The binder covers a mostly helical surface of an HD domain-containing protein from Oscillospiraceae, where hydrophobic patches lie among charged and polar side chains. It is a 79-residue minibinder that meets this surface with its second and third helices.

Target sequence: MPKENDAAAKQRTQDVNRVALRMKQYYHGDMNKVQHFVRVYTLAKSIGELERLSDEEQFDLELAAVVHNVEGDRIPVVRDILRECGVTEAAAMKVCHMVENAENYEHIGTLDHQILIEAKLIVDFKEQNTPEKEIIRKAEDIFLTNTGKLFLKRAFHL

Starting binder: ESAAEELAAAFEEVEKDVKSGDFDPFAFLFEASDLFEGFLDFLEDDDEDEEEELSEAIEPFQKALKLVVRAIREELKEQ

A model of the two together, with the target as the first chain:
Amino acid sequence: MPKENDAAAKQRTQDVNRVALRMKQYYHGDMNKVQHFVRVYTLAKSIGELERLSDEEQFDLELAAVVHNVEGDRIPVVRDILRECGVTEAAAMKVCHMVENAENYEHIGTLDHQILIEAKLIVDFKEQNTPEKEIIRKAEDIFLTNTGKLFLKRAFHL
Amino acid sequence: ESAAEELAAAFEEVEKDVKSGDFDPFAFLFEASDLFEGFLDFLEDDDEDEEEELSEAIEPFQKALKLVVRAIREELKEQ
């Protein structure tokens, strides 16, 4: 029985990998955009696993991290990419919702969405060289997960 | 190809470093994406082999992240 879960996990990993390749191609040589989503993916995946998300939540989070940084009028393109990569309609809808609301800090209704925002903010703070006072203020206002707070403290030596 | 092998070798050292006990999982997390991005920057857009090369590099990256998460989880058990 344990090996059946390994097959599903392997398929989810392959799906994420395929989507990541399509996003690299979508950004067409803008390697700052590619670096950004790899950084967000790395942190979001790690935070989600430490927060013990369900397999479904973890999958949705990982996909959202890879595709999150598109402009709002490009959400239909993201939806098409997910479909072409074999992601179910149900998962694609949840992922696109998180992407549409990746900067909406007032209506975070699910743990996977919260983690995406926390990972994105940590990466943004680093890339923008955000002043420590502003990092602390935003952390107090937005961060909820113990793991996200831990990652933030370690990333910026707070 | 050669870049993918270098990336895979770097991530394979993670397993050794975790066992030796002088491994900082947070330092690794914050640096690992830069290593992987360096590989992606090396890949040619629209190359027919791009998908295969990406697959070869992503698997070691994913494996290394799993080891890092495990190391962090063990650290947190002391709290």
């Amino acid at each position: 029985m344990p090996k059946e879960n390994d097959a599903a996990a392997k398929q989810r990993t392959q799906d994420v990998n395929r989507v990541a390749l399509r996003m690299k191609q979508y950004y067409h040589g803008d390697m700052n955009k590619v670096q950004h989503f790899v950084r967000v993916y790395t942190l979001a995946k790690s935070i989600g696993e430490l927060e013990r998300l369900s397999d479904e939540e973890q999958f949705d989070l990982e996909l959202a991290a890879v595709v999150h940084n598109v402009e709002g009028d490009r959400i239909p393109v993201v939806r098409d990419i997910l479909r072409e990569c074999g992601v179910t309609e149900a998962a694609a809808m949840k992922v696109c919702h998180m992407v549409e609301n990746a900067e909406n800090y007032e209506h975070i209704g699910t743990l996977d969405h919260q983690i995406l925002i926390e990972a994105k903010l940590i990466v943004d703070f680093k890339e923008q060289n955000t002043p420590e006072k502003e990092i602390i203020r935003k952390a107090e206002d937005i961060f909820l997960t113990n793991t996200g707070k831990l990652f933030l403290k370690r990333a910026f030596h707070l | 190809e050669s870049a993918a092998e270098e990336l895979a070798a770097a991530f394979e050292e993670v397993e050794k470093d975790v066992k030796s006990g002088d491994f900082d999982p947070f330092a690794f997390l914050f640096e690992a994406s830069d290593l992987f991005e360096g590989f992606l920057d090396f890949l040619e857009d629209d190359d027919e082999d791009e998908e295969e090369e990406l697959s070869e590099a992503i698997e070691p990256f994913q494996k290394a992240l799993k080891l890092v998460v495990r190391a962090i989880r063990e650290e947190l058990k002391e709290q």

Every complex here is a computed model, and every binding outcome is a prediction drawn from such models, not a measurement. Each round mutates the working design, the best binder so far, and is compared with it.

Round 1 makes p.Ile58Ser, and predicted affinity increases. On helix 3, isoleucine rests against target Asn17, whereas serine hydrogen-bonds to it. A small hydroxyl probably suits this amide better than a hydrocarbon does. The working design takes up Ser58.

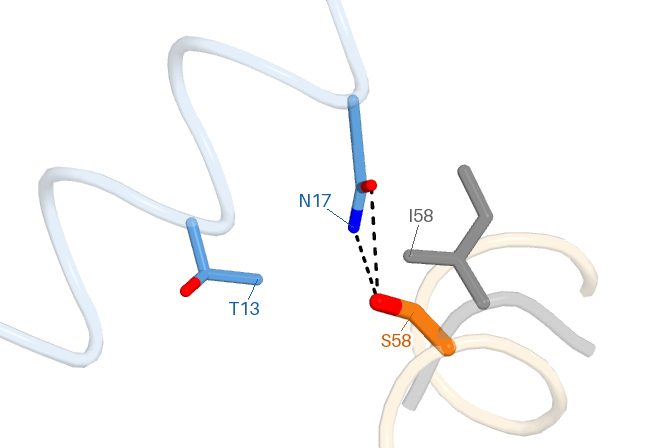
p.Ile58Ser beside target Thr13 and Asn17, with the old side chain gray, the new one orange and target residues blue. These views use one predicted model apiece and draw its polar contacts as dashes; the text goes by what most predictions agree on, which may be fewer bonds.

With p.Leu29Val in round 2, the modelled interaction gets weaker. This helix 2 leucine touches target Thr42 and Phe151; valine keeps both and adds Leu43. The contacts do not explain the loss, though valine's lower helix propensity may contribute. Leucine stays.

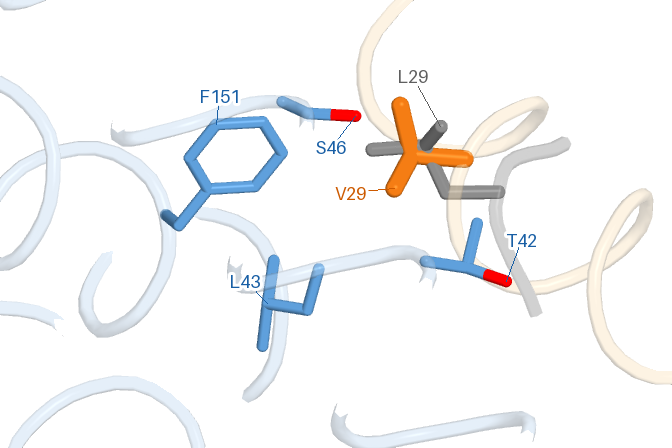
p.Leu29Val among target Thr42, Leu43, Ser46 and Phe151.

Round 3 tries p.Arg73Thr + p.Glu75Gln, and predicted affinity falls sharply. On helix 3, Arg73 hydrogen-bonds to the backbone of target Glu49 and lies against Leu50, despite the nearby positive charge of target Arg52. Threonine only grazes that leucine. Binder Gln75 still meets target Arg154 but cannot keep glutamate's salt bridge, and the whole binder shifts. Either mutation could be responsible, and neither is kept.

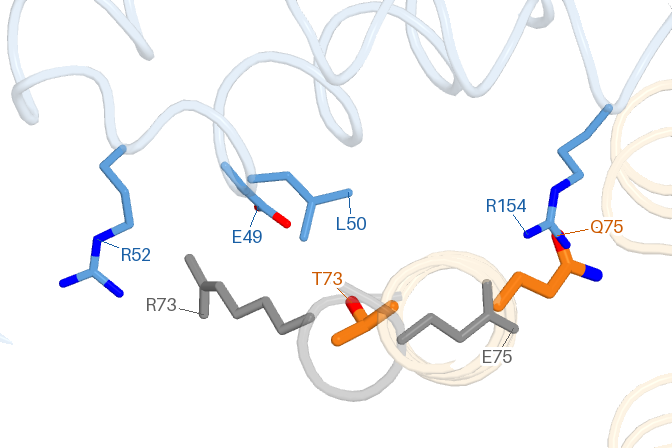
p.Arg73Thr + p.Glu75Gln with target Glu49, Leu50, Arg52 and Arg154.

In round 4, p.Glu50Phe + p.Gln62Tyr is expected to reduce affinity. Binder position 50 touches target Leu21 either way. Further along helix 3, Gln62 hydrogen-bonds to target Tyr41 and Lys45, while tyrosine bonds to Tyr41 and Asn17. The salt bridge from binder Asp34 to target Arg39 also disappears, so the added bulk may disturb the fit of helix 2. The pair is dropped.

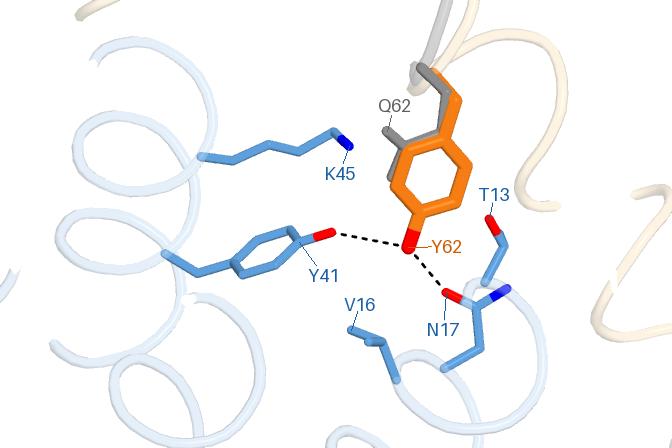
p.Gln62Tyr with target Thr13, Asn17, Tyr41 and Lys45.

Round 5, p.Glu37His, leaves predicted affinity about the same. The helix 2 glutamate lies against target Val34, Gln35 and Val38. Histidine trades the last for target Met31, hydrogen-bonding to its backbone. The exchange seems even, and glutamate remains.

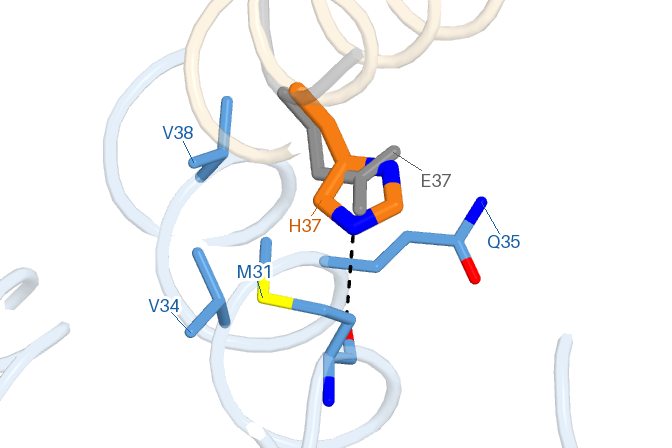
p.Glu37His with target Met31, Val34, Gln35 and Val38.

After p.Leu76Arg in round 6, the modelled interaction is essentially unchanged. Near the end of helix 3, a hydrophobic contact with target Leu150 gives way to a hydrogen bond with target Thr147, perhaps of similar worth. Leucine is retained.

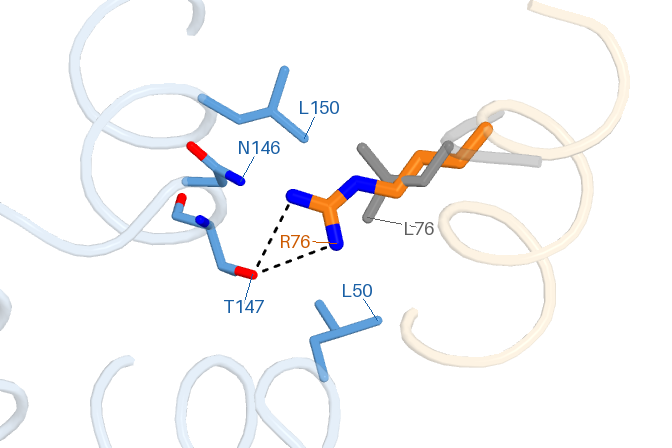
p.Leu76Arg near target Leu50, Asn146, Thr147 and Leu150.

Round 7 combines p.Leu29Val + p.Asp41Leu, and predicted affinity holds steady. Valine adds target Leu43 and Ser46 to leucine's contacts. On helix 2, Leu41 reaches target Val34 as well as the Met31 that aspartate touches. Since valine alone is unfavorable, leucine on this hydrophobic patch may compensate, but neither mutation is adopted.

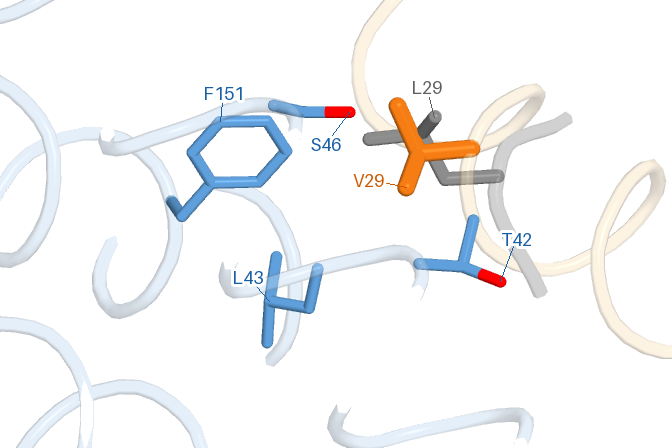
p.Leu29Val with target Thr42, Leu43, Ser46 and Phe151.

Round 8 brings p.Phe26Leu + p.Leu40Ala, and the design is less likely to bind, by the model. On helix 2, the Phe26 ring spans target Leu150, Phe151 and Arg154, and leucine misses the first. Binder Ala40 touches target Gln35 but lacks Leu40's backbone hydrogen bond to target Lys24. Smaller side chains may loosen both ends of the helix, and both are rejected.

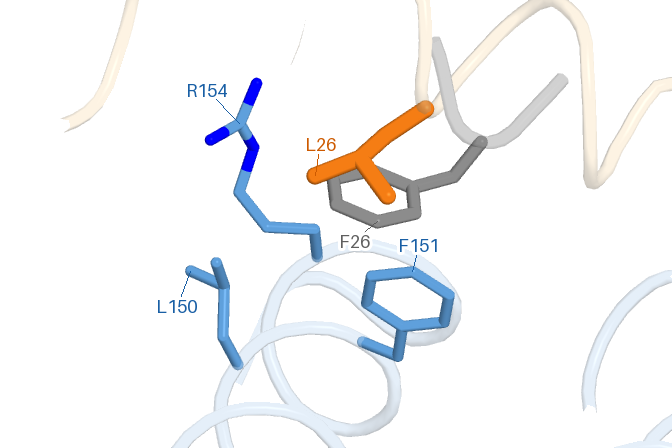
p.Phe26Leu with target Leu150, Phe151 and Arg154.

With p.Ser33Asn + p.Glu75Asp in round 9, predicted affinity decreases. Midway along helix 2, Ser33 nestles among target Val38, Arg39 and Thr42; asparagine, possibly too large, loses the threonine. Binder Asp75 keeps its charge but appears too short to bridge to target Arg154. The working design is unchanged.

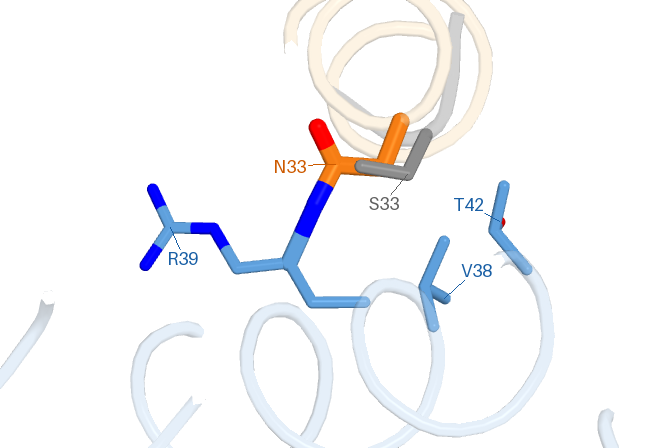
p.Ser33Asn with target Val38, Arg39 and Thr42.

Round 10 tests p.Glu51Val + p.Arg73Ala, and the modelled interaction gets much weaker. On helix 3, Val51 settles against target Arg18, which glutamate only brushes. Binder Ala73 loses the bond to target Glu49 and most contact with Leu50. The echo of round 3 points to shortening Arg73, though neither round isolates it. Both mutations are discarded.

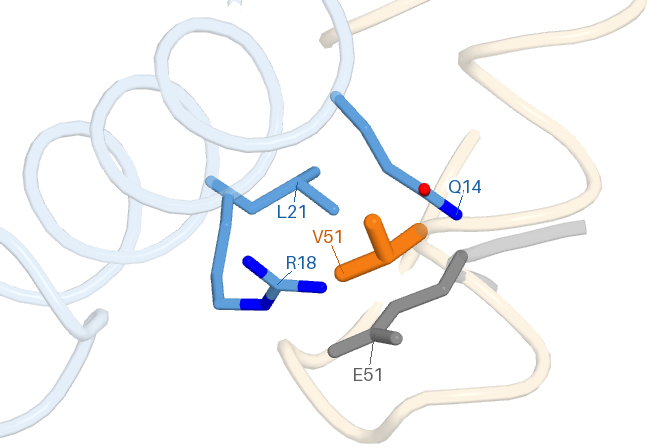
p.Glu51Val near target Gln14, Arg18 and Leu21.

In round 11, p.Phe61Met + p.Glu75Asp is expected to reduce affinity greatly. On helix 3, Phe61 lies against the ring of target Tyr41 and Glu75 pairs with target Arg154. Neither replacement holds a lasting contact, so both losses plausibly count, and the original residues stay.

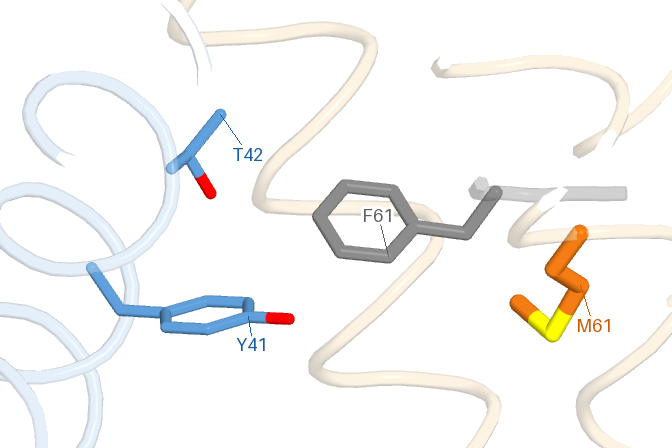
p.Phe61Met beside target Tyr41 and Thr42.

Round 12 makes p.Leu40Val + p.Ser58Met, and predicted affinity falls. Valine touches target Lys24 without the backbone hydrogen bond, and methionine touches target Asn17 without serine's bond. The latter may undo the gain of round 1, although the two effects cannot be separated. Neither is carried forward.

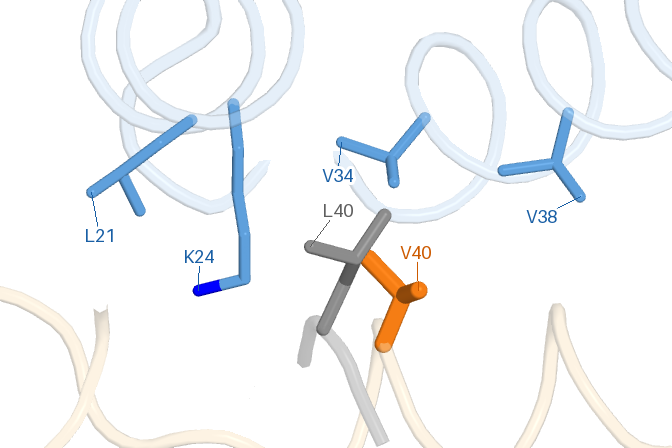
p.Leu40Val with target Leu21, Lys24, Val34 and Val38.

Round 13, p.Glu12Gln, makes no clear difference to predicted affinity. Neither side chain at this helix 1 position engages the target consistently, which probably explains the indifference. Glutamate stays.

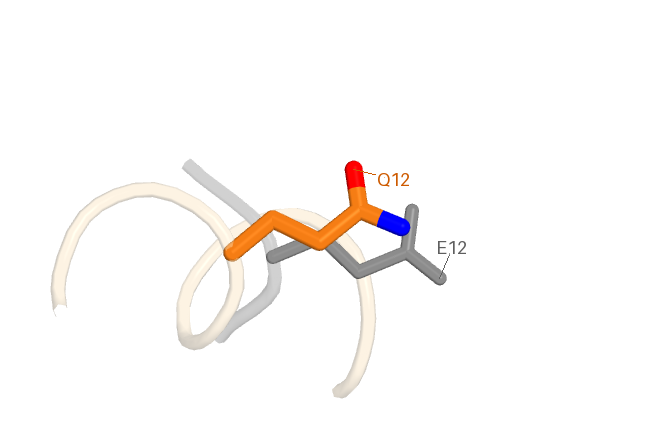
p.Glu12Gln, with no target residue near enough to draw.

With p.Gln62His in round 14, the modelled interaction weakens. Histidine sits against target Thr13, Tyr41 and Lys45 but makes neither of glutamine's hydrogen bonds. A flexible amide seems to suit these polar partners better than a ring, consistent with round 4. Glutamine is kept.

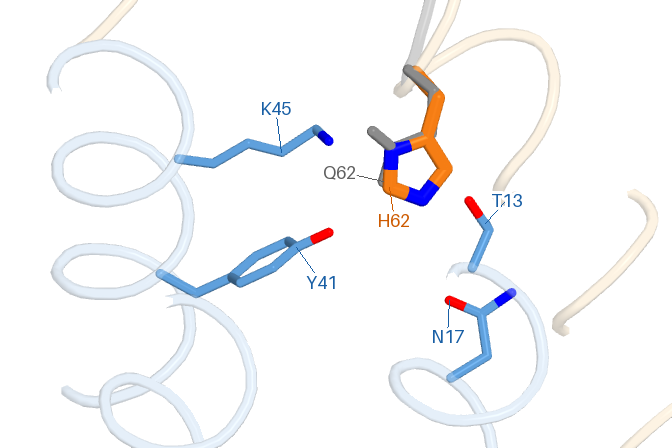
p.Gln62His with target Thr13, Asn17, Tyr41 and Lys45.

Round 15 tries p.Leu76Val, and predicted affinity hardly moves. The shorter valine loses touch with target Leu150. As in round 6, that contact looks dispensable, though leucine remains in the working design.

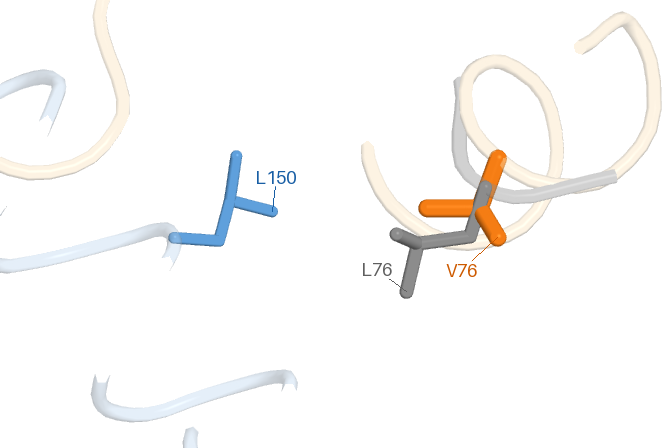
p.Leu76Val near target Leu150.

After p.Glu50Gln + p.Arg73Tyr in round 16, the design is about as likely to bind, by the model. Glutamine preserves the contact with target Leu21. Tyrosine gives up target Glu49 and Leu50 for Met1 and removes the like charge near target Arg52. Arginine's hydrogen bond thus appears replaceable, perhaps when another large side chain finds its own contact. The pair is not adopted.

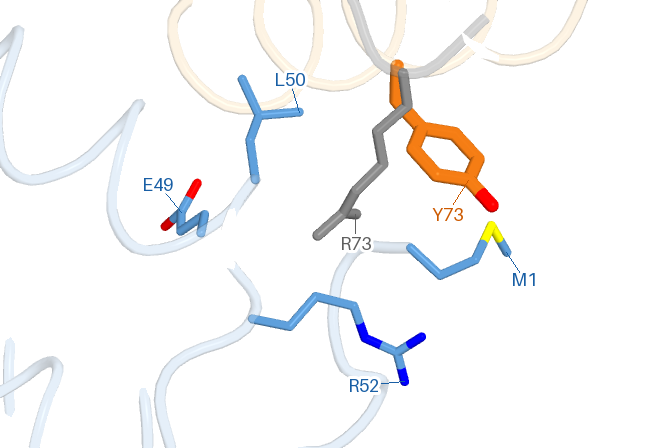
p.Arg73Tyr with target Met1, Glu49, Leu50 and Arg52.

Round 17 makes p.Phe36Thr, and predicted affinity decreases. The helix 2 phenylalanine only skims target Asn17 and Val38, and threonine skims the latter, so direct contacts explain little. The ring may instead support its neighbors, since binder Ser33, Glu37 and Phe61 all lose contacts without it. Phenylalanine stays.

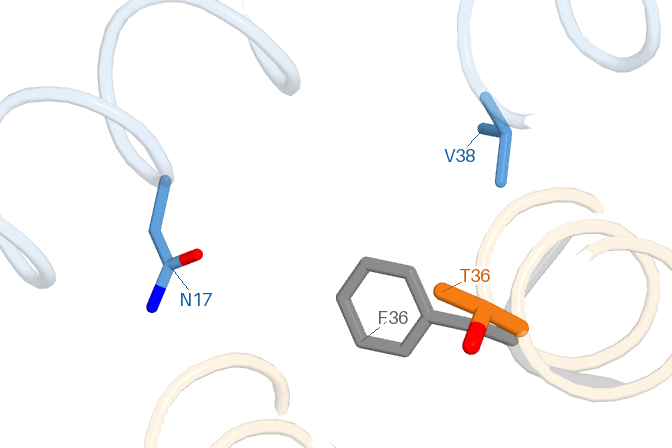
p.Phe36Thr near target Asn17 and Val38.

With p.Ser33Ala + p.Leu40Ile in round 18, predicted affinity rises. Alanine fits against target Val38, Arg39 and Thr42 as serine does, and generally favors a helix more. Isoleucine keeps the backbone bond to target Lys24 and adds Val34, while binder Phe30 gains target Val123. A steadier helix, fuller hydrophobic packing or both may account for the result. The two mutations join the working design.

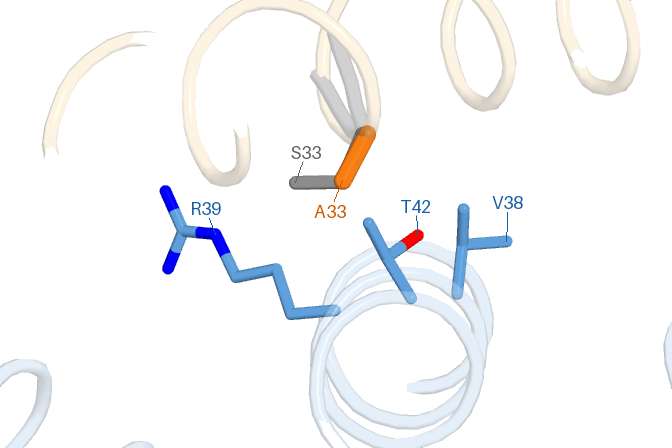
p.Ser33Ala with target Val38, Arg39 and Thr42.

The best design overall carries p.Ser33Ala + p.Leu40Ile + p.Ile58Ser. Its predicted affinity is far higher than that of the starting binder, and its interface is modelled with confidence.

Final binder: ESAAEELAAAFEEVEKDVKSGDFDPFAFLFEAADLFEGFIDFLEDDDEDEEEELSEASEPFQKALKLVVRAIREELKEQ

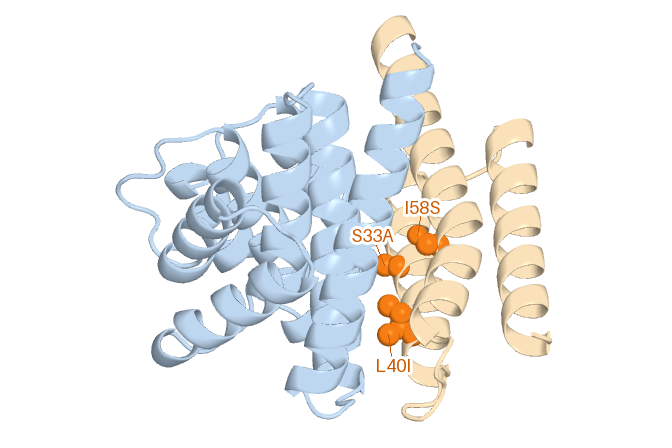
The final complex, with the target pale blue, the binder pale orange and side chains that differ from the start as orange spheres.

On binder helix 2, the predictions favor leucine at 29 against target Thr42 and Phe151, a small residue at 33, and phenylalanines at 26 and 36. Isoleucine at 40, by target Val34, does well together with alanine at 33. On helix 3, they favor serine at 58 for target Asn17, phenylalanine at 61 and glutamine at 62 around target Tyr41, a large side chain at 73, and glutamate at 75 to reach target Arg154. Binder positions 12, 37 and 76 tolerate the substitutions tried.

The models argue against a ring at binder position 62, threonine at 36 and valine alone at 29. On the less certain evidence of paired mutations, they also discourage enlarging 33 or 58, removing the ring at 26 or 61, and shortening 40, 73 or 75.